# Shaping a nanobody against a rhodanese domain protein

The target is rhodanese domain-containing protein CG4456-like isoform X1 from Daktulosphaira vitifoliae, possibly just one domain of it.

Target sequence: MIRVITSRFDNYIFSFGSFKFLHCYSTPTNKLKKNYYHLQSARLVFPQAMSSRVMPIMDINYSKLLSLINLKTLIIDVREKEEINSSGTLPNSINIPLKEVDTALSLTDEEFEKQYNVPKPNLIETEIIFSCAAGVRSYKAATIAKGKGFTKIYNYKGGWFEWAKLISK

Starting nanobody: QVQLQESGGGLVEAGGSLRLSCLGSGLYSSLKAVGWFRQAPGKEREFVASIYRKLDLSNYADSVKGRFTISRDNAKNTVYLQMSSLKPEDTAVYYCAGLQGVKFSVWGQGTQVTVSS

Folding the sequences together gives this model.
């Protein structure tokens, strides 16, 4: 019974997050007249800067990475295969070494899925996390993806070294 | 000290299935994750799959995705590798390993898997 009350927090956060953005899309009713001029106005500050050319690559920490993993967000580990063979890789990841990222992201959807066994990320809708050992190569890979039009790009700044250190109890 | 012991290897025909087990003893709770690695003759050891001891998170090498499944039973300090649709290329010594630092540092003795064509 008490647990039902705490799940209300999930509703609270979810409603706050999803409510304004979807309804903000339809604008025929004039400027925010009755509809959610409170939350949508706050979000409208960003829309014009949301093009792939102006979207920043978002550095993320361990805590944010865990939340994205729970959401099944795709991770591209850009280390060399030999590094993976020594350490393993992050959950829900595929390995595309940095020198291959440009070619891989230029594949058609069918070619990408055939080669990597996951759907190719959509330019506008799909969030992608780039990771490597310590955040440098993955930032370079993220820059390549940005140049190709991907708009929701994260760089895991701490990389495998941080992940391995912090994933413990 | 933590120790890992593999079992379940053997000879199997191509297309067949095999389940490997990795039994942990000693300070098993010191491991963050358990993984499977394999080494074919004349090749470097390569990562196959891993699973975290406290989280429901696993990862697989691209070459085994969709064919191999890693799972765990923490009450028995055991990790399993279910291998299906086996190919001659899967022939190798399979090692269980434990993650304590940034690399897998605790290793079992290995178990031979041979896939005949």
């Amino acid at each position: 019974m008490i647990r039902v009350i705490t799940s209300r927090f999930d509703n609270y956060i979810f409603s706050f997050g999803s409510f304004k953005f979807l309804h903000c899309y339809s604008t025929p009713t004039n400027k925010l007249k009755k509809n959610y001029y409170h939350l949508q106005s706050a979000r409208l500050v960003f829309p014009q800067a949301m093009s792939s050319r102006v979207m920043p690559i978002m550095d993320i920490n361990y805590s944010k990475l865990l939340s994205l993993i729970n959401l099944k967000t795709l991770i591209i580990d850009v280390r060399e295969k030999e590094e993976i063979n020594s350490s393993g890789t992050l959950p829900n990841s595929i390995n595309i070494p940095l020198k291959e990222v440009d070619t891989a992201l230029s594949l058609t959807d069918e070619e990408f899925e055939k080669q990597y066994n996951v759907p190719k990320p959509n330019l506008i809708e799909t969030e992608i996390i780039f990771s490597c050992a310590a955040g440098v190569r993955s930032y370079k890979a993220a820059t390549i993806a940005k140049g190709k039009g991907f708009t929701k790009i994260y760089n895991y700044k701490g990389g495998w070294f941080e992940w391995a250190k912090l994933i413990s109890k | 000290q933590v120790q890992l012991q593999e079992s379940g290897g053997g000879l199997v025909e191509a297309g067949g299935s095999l389940r490997l087990s990795c039994l942990g003893s000693g300070l098993y709770s010191s491991l963050k994750a358990v993984g499977w690695f394999r080494q074919a003759p004349g090749k470097e050891r390569e990562f196959v799959a891993s699973i975290y001891r406290k989280l429901d998170l696993s990862n697989y090498a691209d070459s085994v995705k969709g064919r191999f499944t890693i799972s765990r039973d923490n009450a028995k300090n055991t990790v399993y590798l279910q291998m299906s649709s086996l190919k001659p290329e899967d022939t190798a010594v399979y090692y269980c390993a434990g993650l304590q630092g940034v690399k897998f540092s605790v290793w079992g003795q290995g178990t031979q898997v041979t896939v005949s064509s």

Numbering runs sequentially along each chain, without an antibody scheme. The target's site includes a largely hydrophobic helical face (Trp160, Phe161, Trp163, Ala164, Ile167), a loop from Gly88 to Asn92, and the helix preceding that loop. The starting binder meets it with all three CDR loops and part of its framework.

All structures and outcomes here are computed, not measured, and reflect how a model judges each variant's interface. Each design alters the template, meaning the best binder so far.

## Design 1: V102I

Problem: Will the target be bound less tightly after V102I?

Solution: No, about equally tightly, by prediction. In CDR3, isoleucine keeps valine's backbone hydrogen bond to target Trp160 and its contacts with Phe161 and Ala164. The extra carbon brings no evident gain, so the template stays.

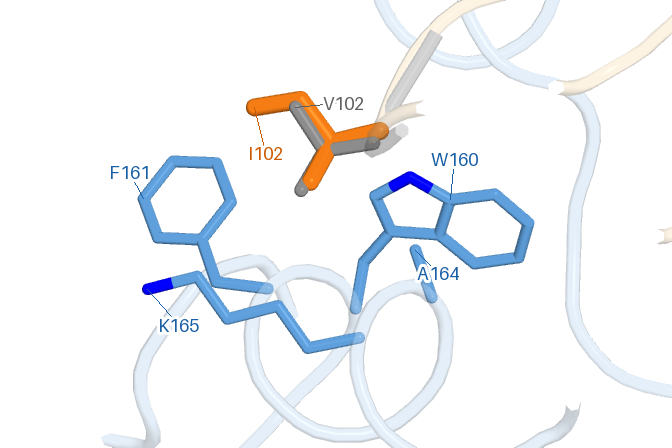
V102I is shown with the old side chain gray, the new one orange, and target Trp160, Phe161 and Ala164 blue. The close-ups each come from a single predicted structure, whose polar contacts are dashed; the discussion ignores those that don't recur across predictions.

## Design 2: Y52R+S58A

Problem: Is Y52R+S58A beneficial, detrimental, or neutral?

Solution: Strongly detrimental, the model predicts. In CDR2, Tyr52 lies against target Pro91, Trp163 and Ile167 and hydrogen-bonds to Trp163, while Ser58 only grazes the target. The variant cannot be placed reliably. A charge may suit this hydrophobic patch poorly, but the two changes are not separated.

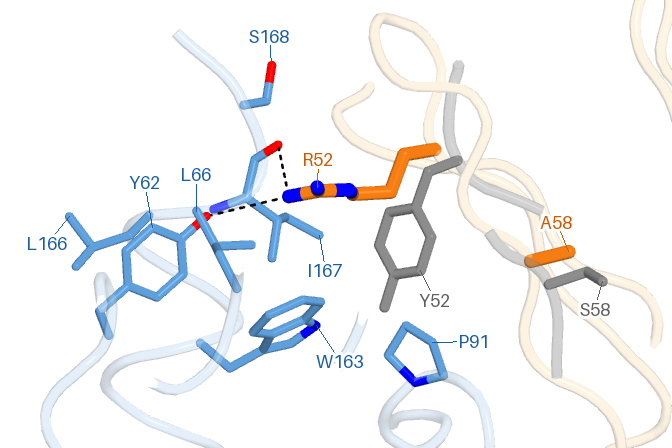
Y52R+S58A is shown with target Pro91, Trp163 and Ile167.

## Design 3: N59Y

Problem: How does N59Y alter recognition of the target?

Solution: Predicted recognition worsens sharply. Asn59 in CDR2 hydrogen-bonds to the backbone of target Thr89 and nestles against Thr89, Leu90 and Pro91. Tyrosine yields no trustworthy arrangement, perhaps because its ring is too large here.

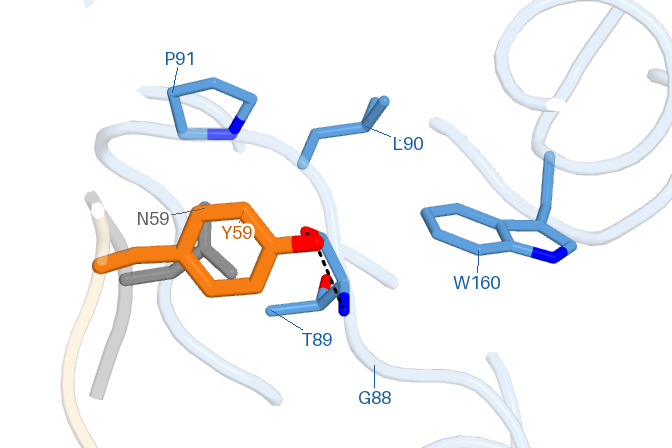
N59Y is shown with target Thr89, Leu90 and Pro91.

## Design 4: K103Q

Problem: Does K103Q weaken or strengthen the association?

Solution: It is predicted to do neither. Lys103 in CDR3 just brushes target Ser86. Glutamine makes fuller contact without apparent benefit and is not kept.

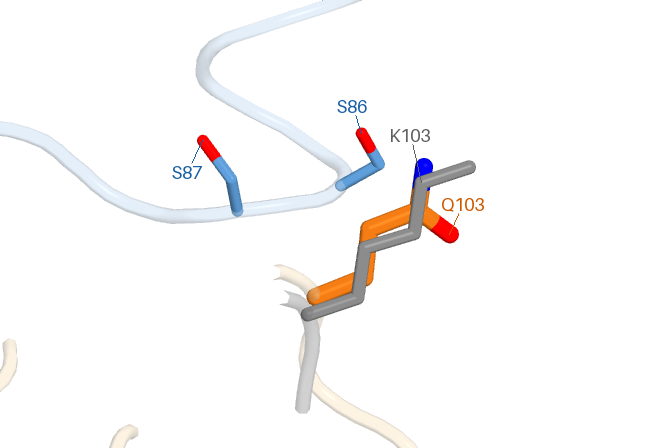
K103Q is shown with target Ser86 and Ser87.

## Design 5: N59H

Problem: In what direction, if any, would N59H move binding?

Solution: Downward, in the prediction. Asparagine's hydrogen bond to target Thr89 gives way to an uncertain binding mode. Like tyrosine, histidine may be too bulky beside the loop.

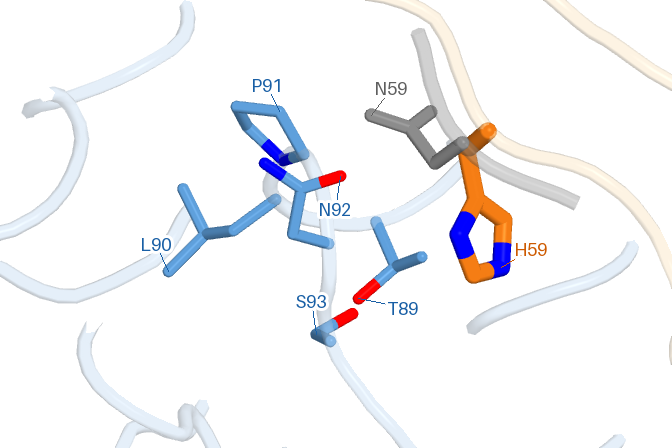
N59H is shown with target Thr89 through Ser93.

## Design 6: Y52N

Problem: After Y52N, does the binder bind more or less avidly?

Solution: Far less avidly, the model suggests. No dependable complex emerges, but small, polar asparagine probably cannot cover target Trp163 and Ile167 as tyrosine does. The starting binder remains the template.

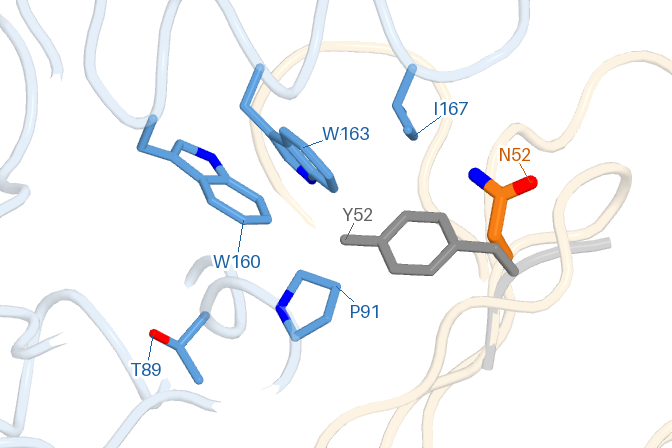
Y52N is shown with target Pro91, Trp163 and Ile167.

## Design 7: L57F

Problem: Will the target be bound less tightly after L57F?

Solution: No, much more tightly, by prediction. Leu57 in CDR2 touches target Ile69, Pro91 and Trp163, whereas phenylalanine lies along Leu90, Pro91 and Asn92. Aromatic rings often stack well on proline, which may help here.

Binder Tyr52 also gains a hydrogen bond to the target's Thr89 backbone and binder Leu55 reaches Trp163, though binder Asn59 loses contact with Leu90 and Pro91. This design becomes the template.

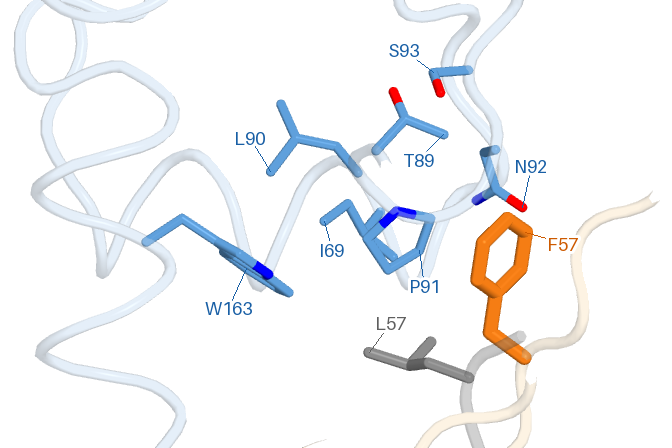
L57F is shown with target Ile69, Leu90, Pro91, Asn92 and Trp163.

## Design 8: V102N

Problem: Which label fits V102N: beneficial, detrimental, or neutral?

Solution: Detrimental, by a large predicted margin. Asparagine retains the backbone bond to target Trp160 and contact with Phe161 but loses Ala164, while binder Phe57 picks up target Ile69. A polar amide seems a poor match for this nonpolar surface.

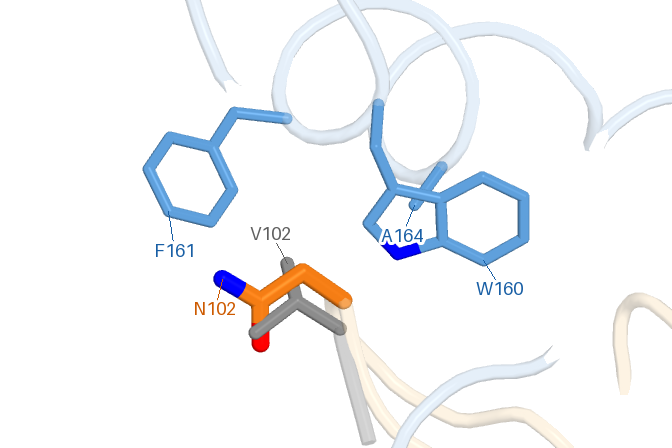
V102N is shown with target Trp160, Phe161 and Ala164.

## Design 9: V102G

Problem: How does V102G alter recognition of the target?

Solution: Modelled recognition worsens greatly, and the binder's placement becomes uncertain. Glycine has no side chain to set against target Phe161 and Ala164, and it may also loosen CDR3. Val102 stays.

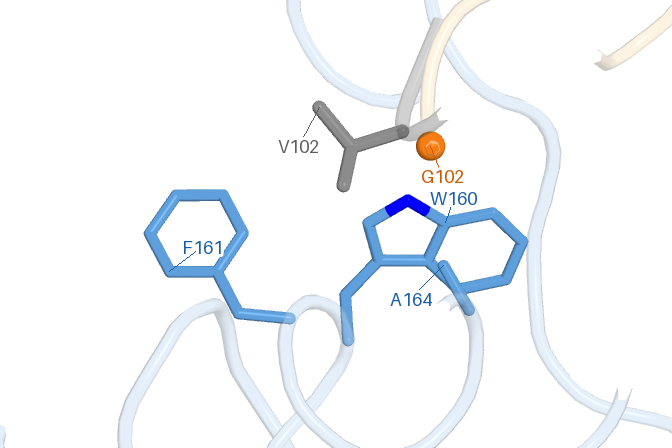
V102G, laid onto the earlier design's pose, is shown with target Trp160, Phe161 and Ala164.

## Design 10: N59S

Problem: Does N59S weaken or strengthen the association?

Solution: It strengthens the predicted association. In this template Asn59 hardly reaches target Thr89, whereas serine rests against it and hydrogen-bonds to the backbone of Thr89 and Leu90. A short donor apparently fits where rings do not.

Binder Arg45, Phe47 and Phe57 gain contacts, while Lys32 loses some packing and Tyr52 its bond to target Thr89. N59S joins L57F in the template.

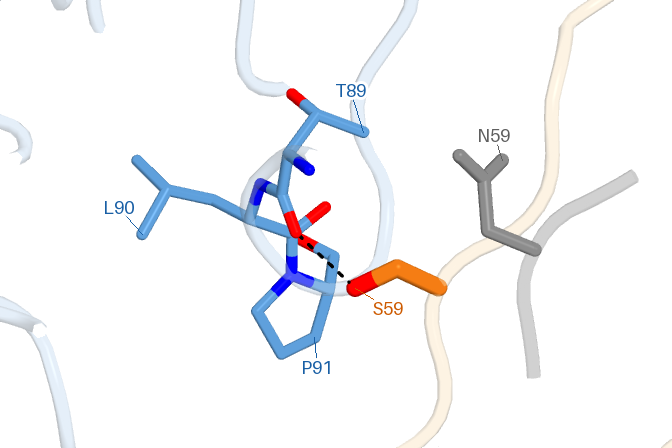
N59S is shown with target Thr89, Leu90 and Pro91.

## Design 11: K32H

Problem: In what direction, if any, would K32H move binding?

Solution: Downward, as computed. Lys32 in CDR1 hydrogen-bonds to the backbone of target Ala164 and touches Ser168. Histidine keeps only the Ser168 contact, plausibly for lack of reach, so lysine stays.

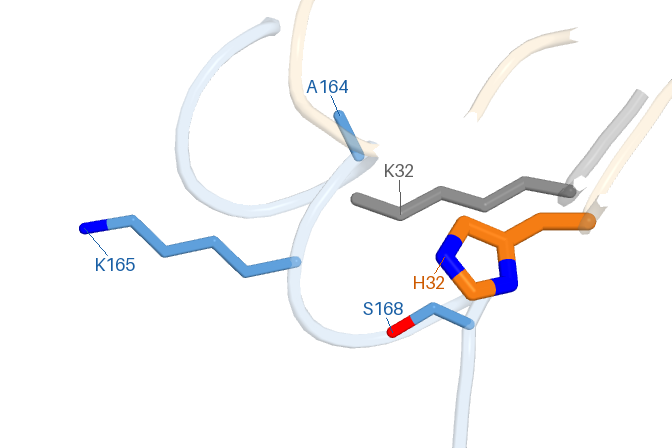
K32H is shown with target Ala164, Lys165 and Ser168.

## Design 12: S58K

Problem: After S58K, does the binder bind more or less avidly?

Solution: Apparently neither, as predicted binding looks unchanged. Both side chains merely skim target Pro91 and Asn92, and the contacts gained and lost elsewhere may balance out. The template keeps Ser58.

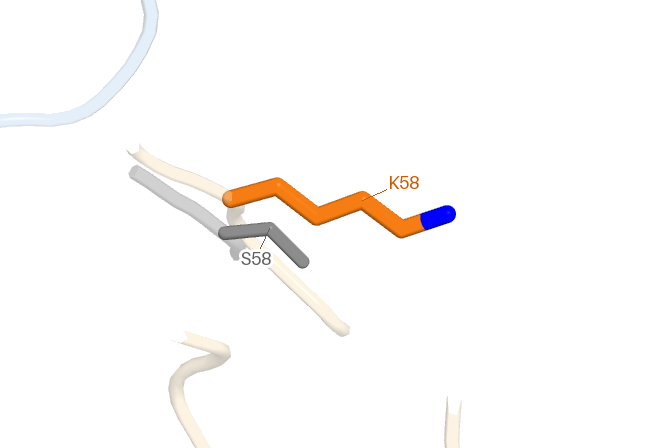
S58K is shown with no target residue near enough to draw.

## Design 13: S59N+F104Y

Problem: Will the target be bound less tightly after S59N+F104Y?

Solution: Yes, far less tightly, by prediction. Asn59 bonds to the target backbone at Thr89 and Asn92 instead of Thr89 and Leu90. In CDR3, Tyr104 preserves phenylalanine's backbone bond with target Ser86 and contact with Ser87.

Binder Asp62 loses target Ile94 and Asn95, although binder Tyr52 and Leu99 gain contacts. These shifts do not clearly explain so large a drop, and neither change is kept.

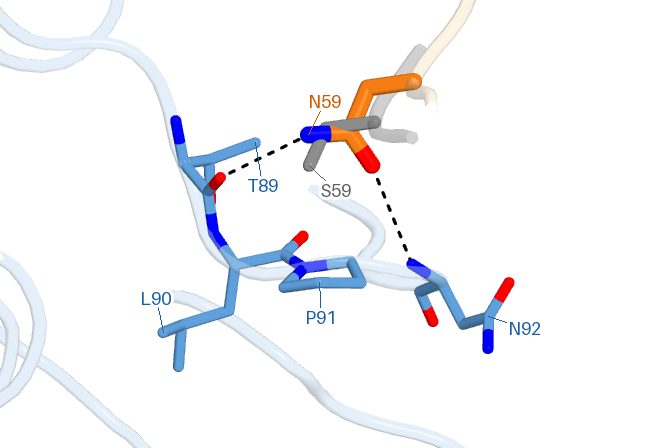
S59N is shown with target Thr89, Leu90, Pro91 and Asn92.

## Design 14: Y52N

Problem: With Phe57 and Ser59 in the template, is Y52N beneficial, detrimental, or neutral?

Solution: Detrimental again in the model. Asparagine bonds to the backbone of target Ile167 but gives up tyrosine's bond to Trp163 and its packing against both residues. Binder Arg45 also loses its backbone bond to target Asn85. Lost hydrophobic cover is a likely cause.

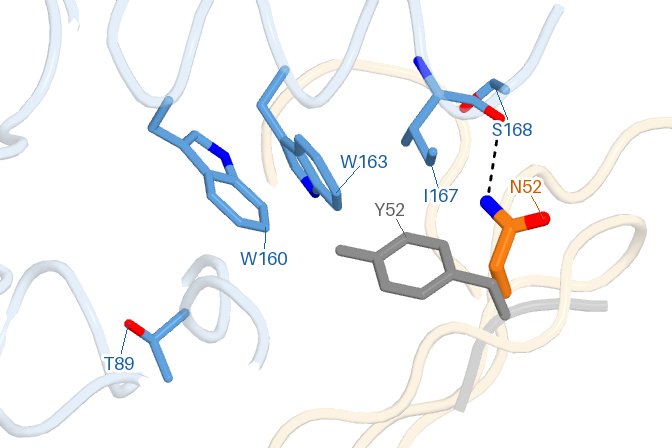
Y52N is shown with target Trp163, Ile167 and Ser168.

## Design 15: Y52F

Problem: How does Y52F alter recognition of the target?

Solution: Predicted recognition is essentially unchanged. Phenylalanine loses the hydrogen bond to target Trp163 but contacts Pro91, Trp160, Trp163 and Ile167. The hydroxyl therefore seems dispensable, though the template keeps tyrosine.

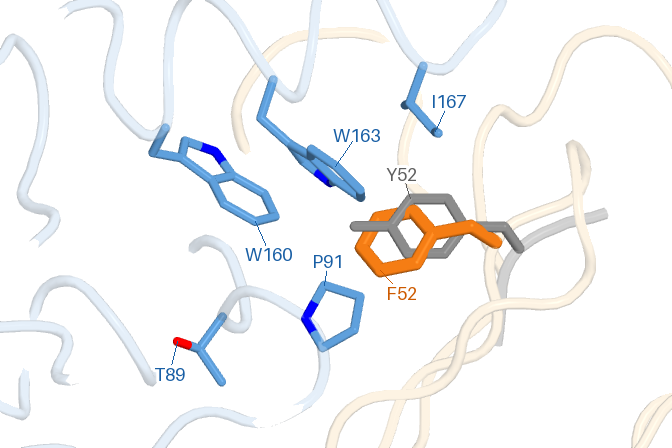
Y52F is shown with target Pro91, Trp160, Trp163 and Ile167.

## Design 16: K54T+F57H

Problem: Does K54T+F57H weaken or strengthen the association?

Solution: It weakens the modelled association. CDR2 position 54 scarcely meets target Ser168 either way. His57 keeps target Ile69 and Pro91 but trades Leu66, Trp163 and Ile167 for Lys72 and a hydrogen bond to Asn70. Binder Asp62 also loses contacts. Reduced hydrophobic packing may be responsible, but neither change is tested alone, and both are dropped.

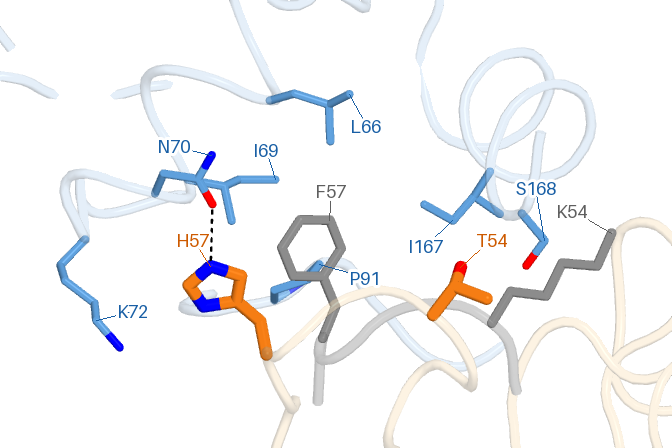
K54T+F57H is shown with target Leu66, Ile69, Asn70, Lys72, Pro91 and Ser168.

## Design 17: Y52L+F104I

Problem: In what direction, if any, would Y52L+F104I move binding?

Solution: Upward, the model predicts. Leu52 still covers target Trp163 and Ile167, without the hydrogen bond, and Ile104 retains the backbone bond with target Ser86 and contact with Ser87.

Binder Lys32 gains packing against target Ala164 and Ile167, and binder Phe47 against Thr89, while binder Arg45, Leu55 and Phe57 give up contacts. The smaller side chains may let the interface settle differently. Both changes are kept, and neither can be credited alone.

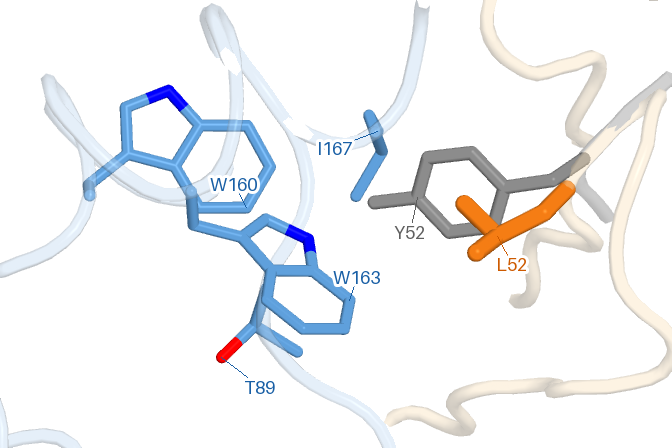
Y52L is shown with target Thr89, Trp160, Trp163 and Ile167.

## What the target wants

The best design is L57F+N59S+Y52L+F104I, with a confidently modelled interface and far better predicted binding than the start.

Final sequence: QVQLQESGGGLVEAGGSLRLSCLGSGLYSSLKAVGWFRQAPGKEREFVASILRKLDFSSYADSVKGRFTISRDNAKNTVYLQMSSLKPEDTAVYYCAGLQGVKISVWGQGTQVTVSS

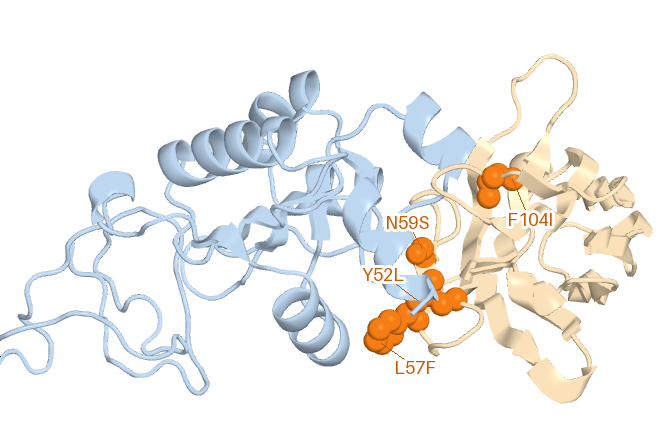
The final complex shows the target in pale blue, the binder in pale orange, and side chains differing from the start as orange spheres.

The predictions favor hydrophobic side chains against the target's helical face. Binder position 52 accepts tyrosine, phenylalanine or, alongside Ile104, leucine, and position 102 accepts valine or isoleucine. Lysine at 32 is preferred to histidine, probably because it reaches the helix backbone.

Along the target's loop, they favor phenylalanine at binder position 57, against Pro91, and a small hydrogen-bond donor, serine, at 59. Binder positions 58 and 103 appear peripheral. Framework residues Phe37, Phe47, Asp62 and Lys65 support the modelled interface, as does a salt bridge from Glu46 to target Lys81, but none is varied.

The predictions argue against rings at binder position 59, asparagine at 52, and asparagine or glycine at 102. Arginine at 52, histidine at 57 and tyrosine at 104 also warrant caution, though each appears only in a paired change.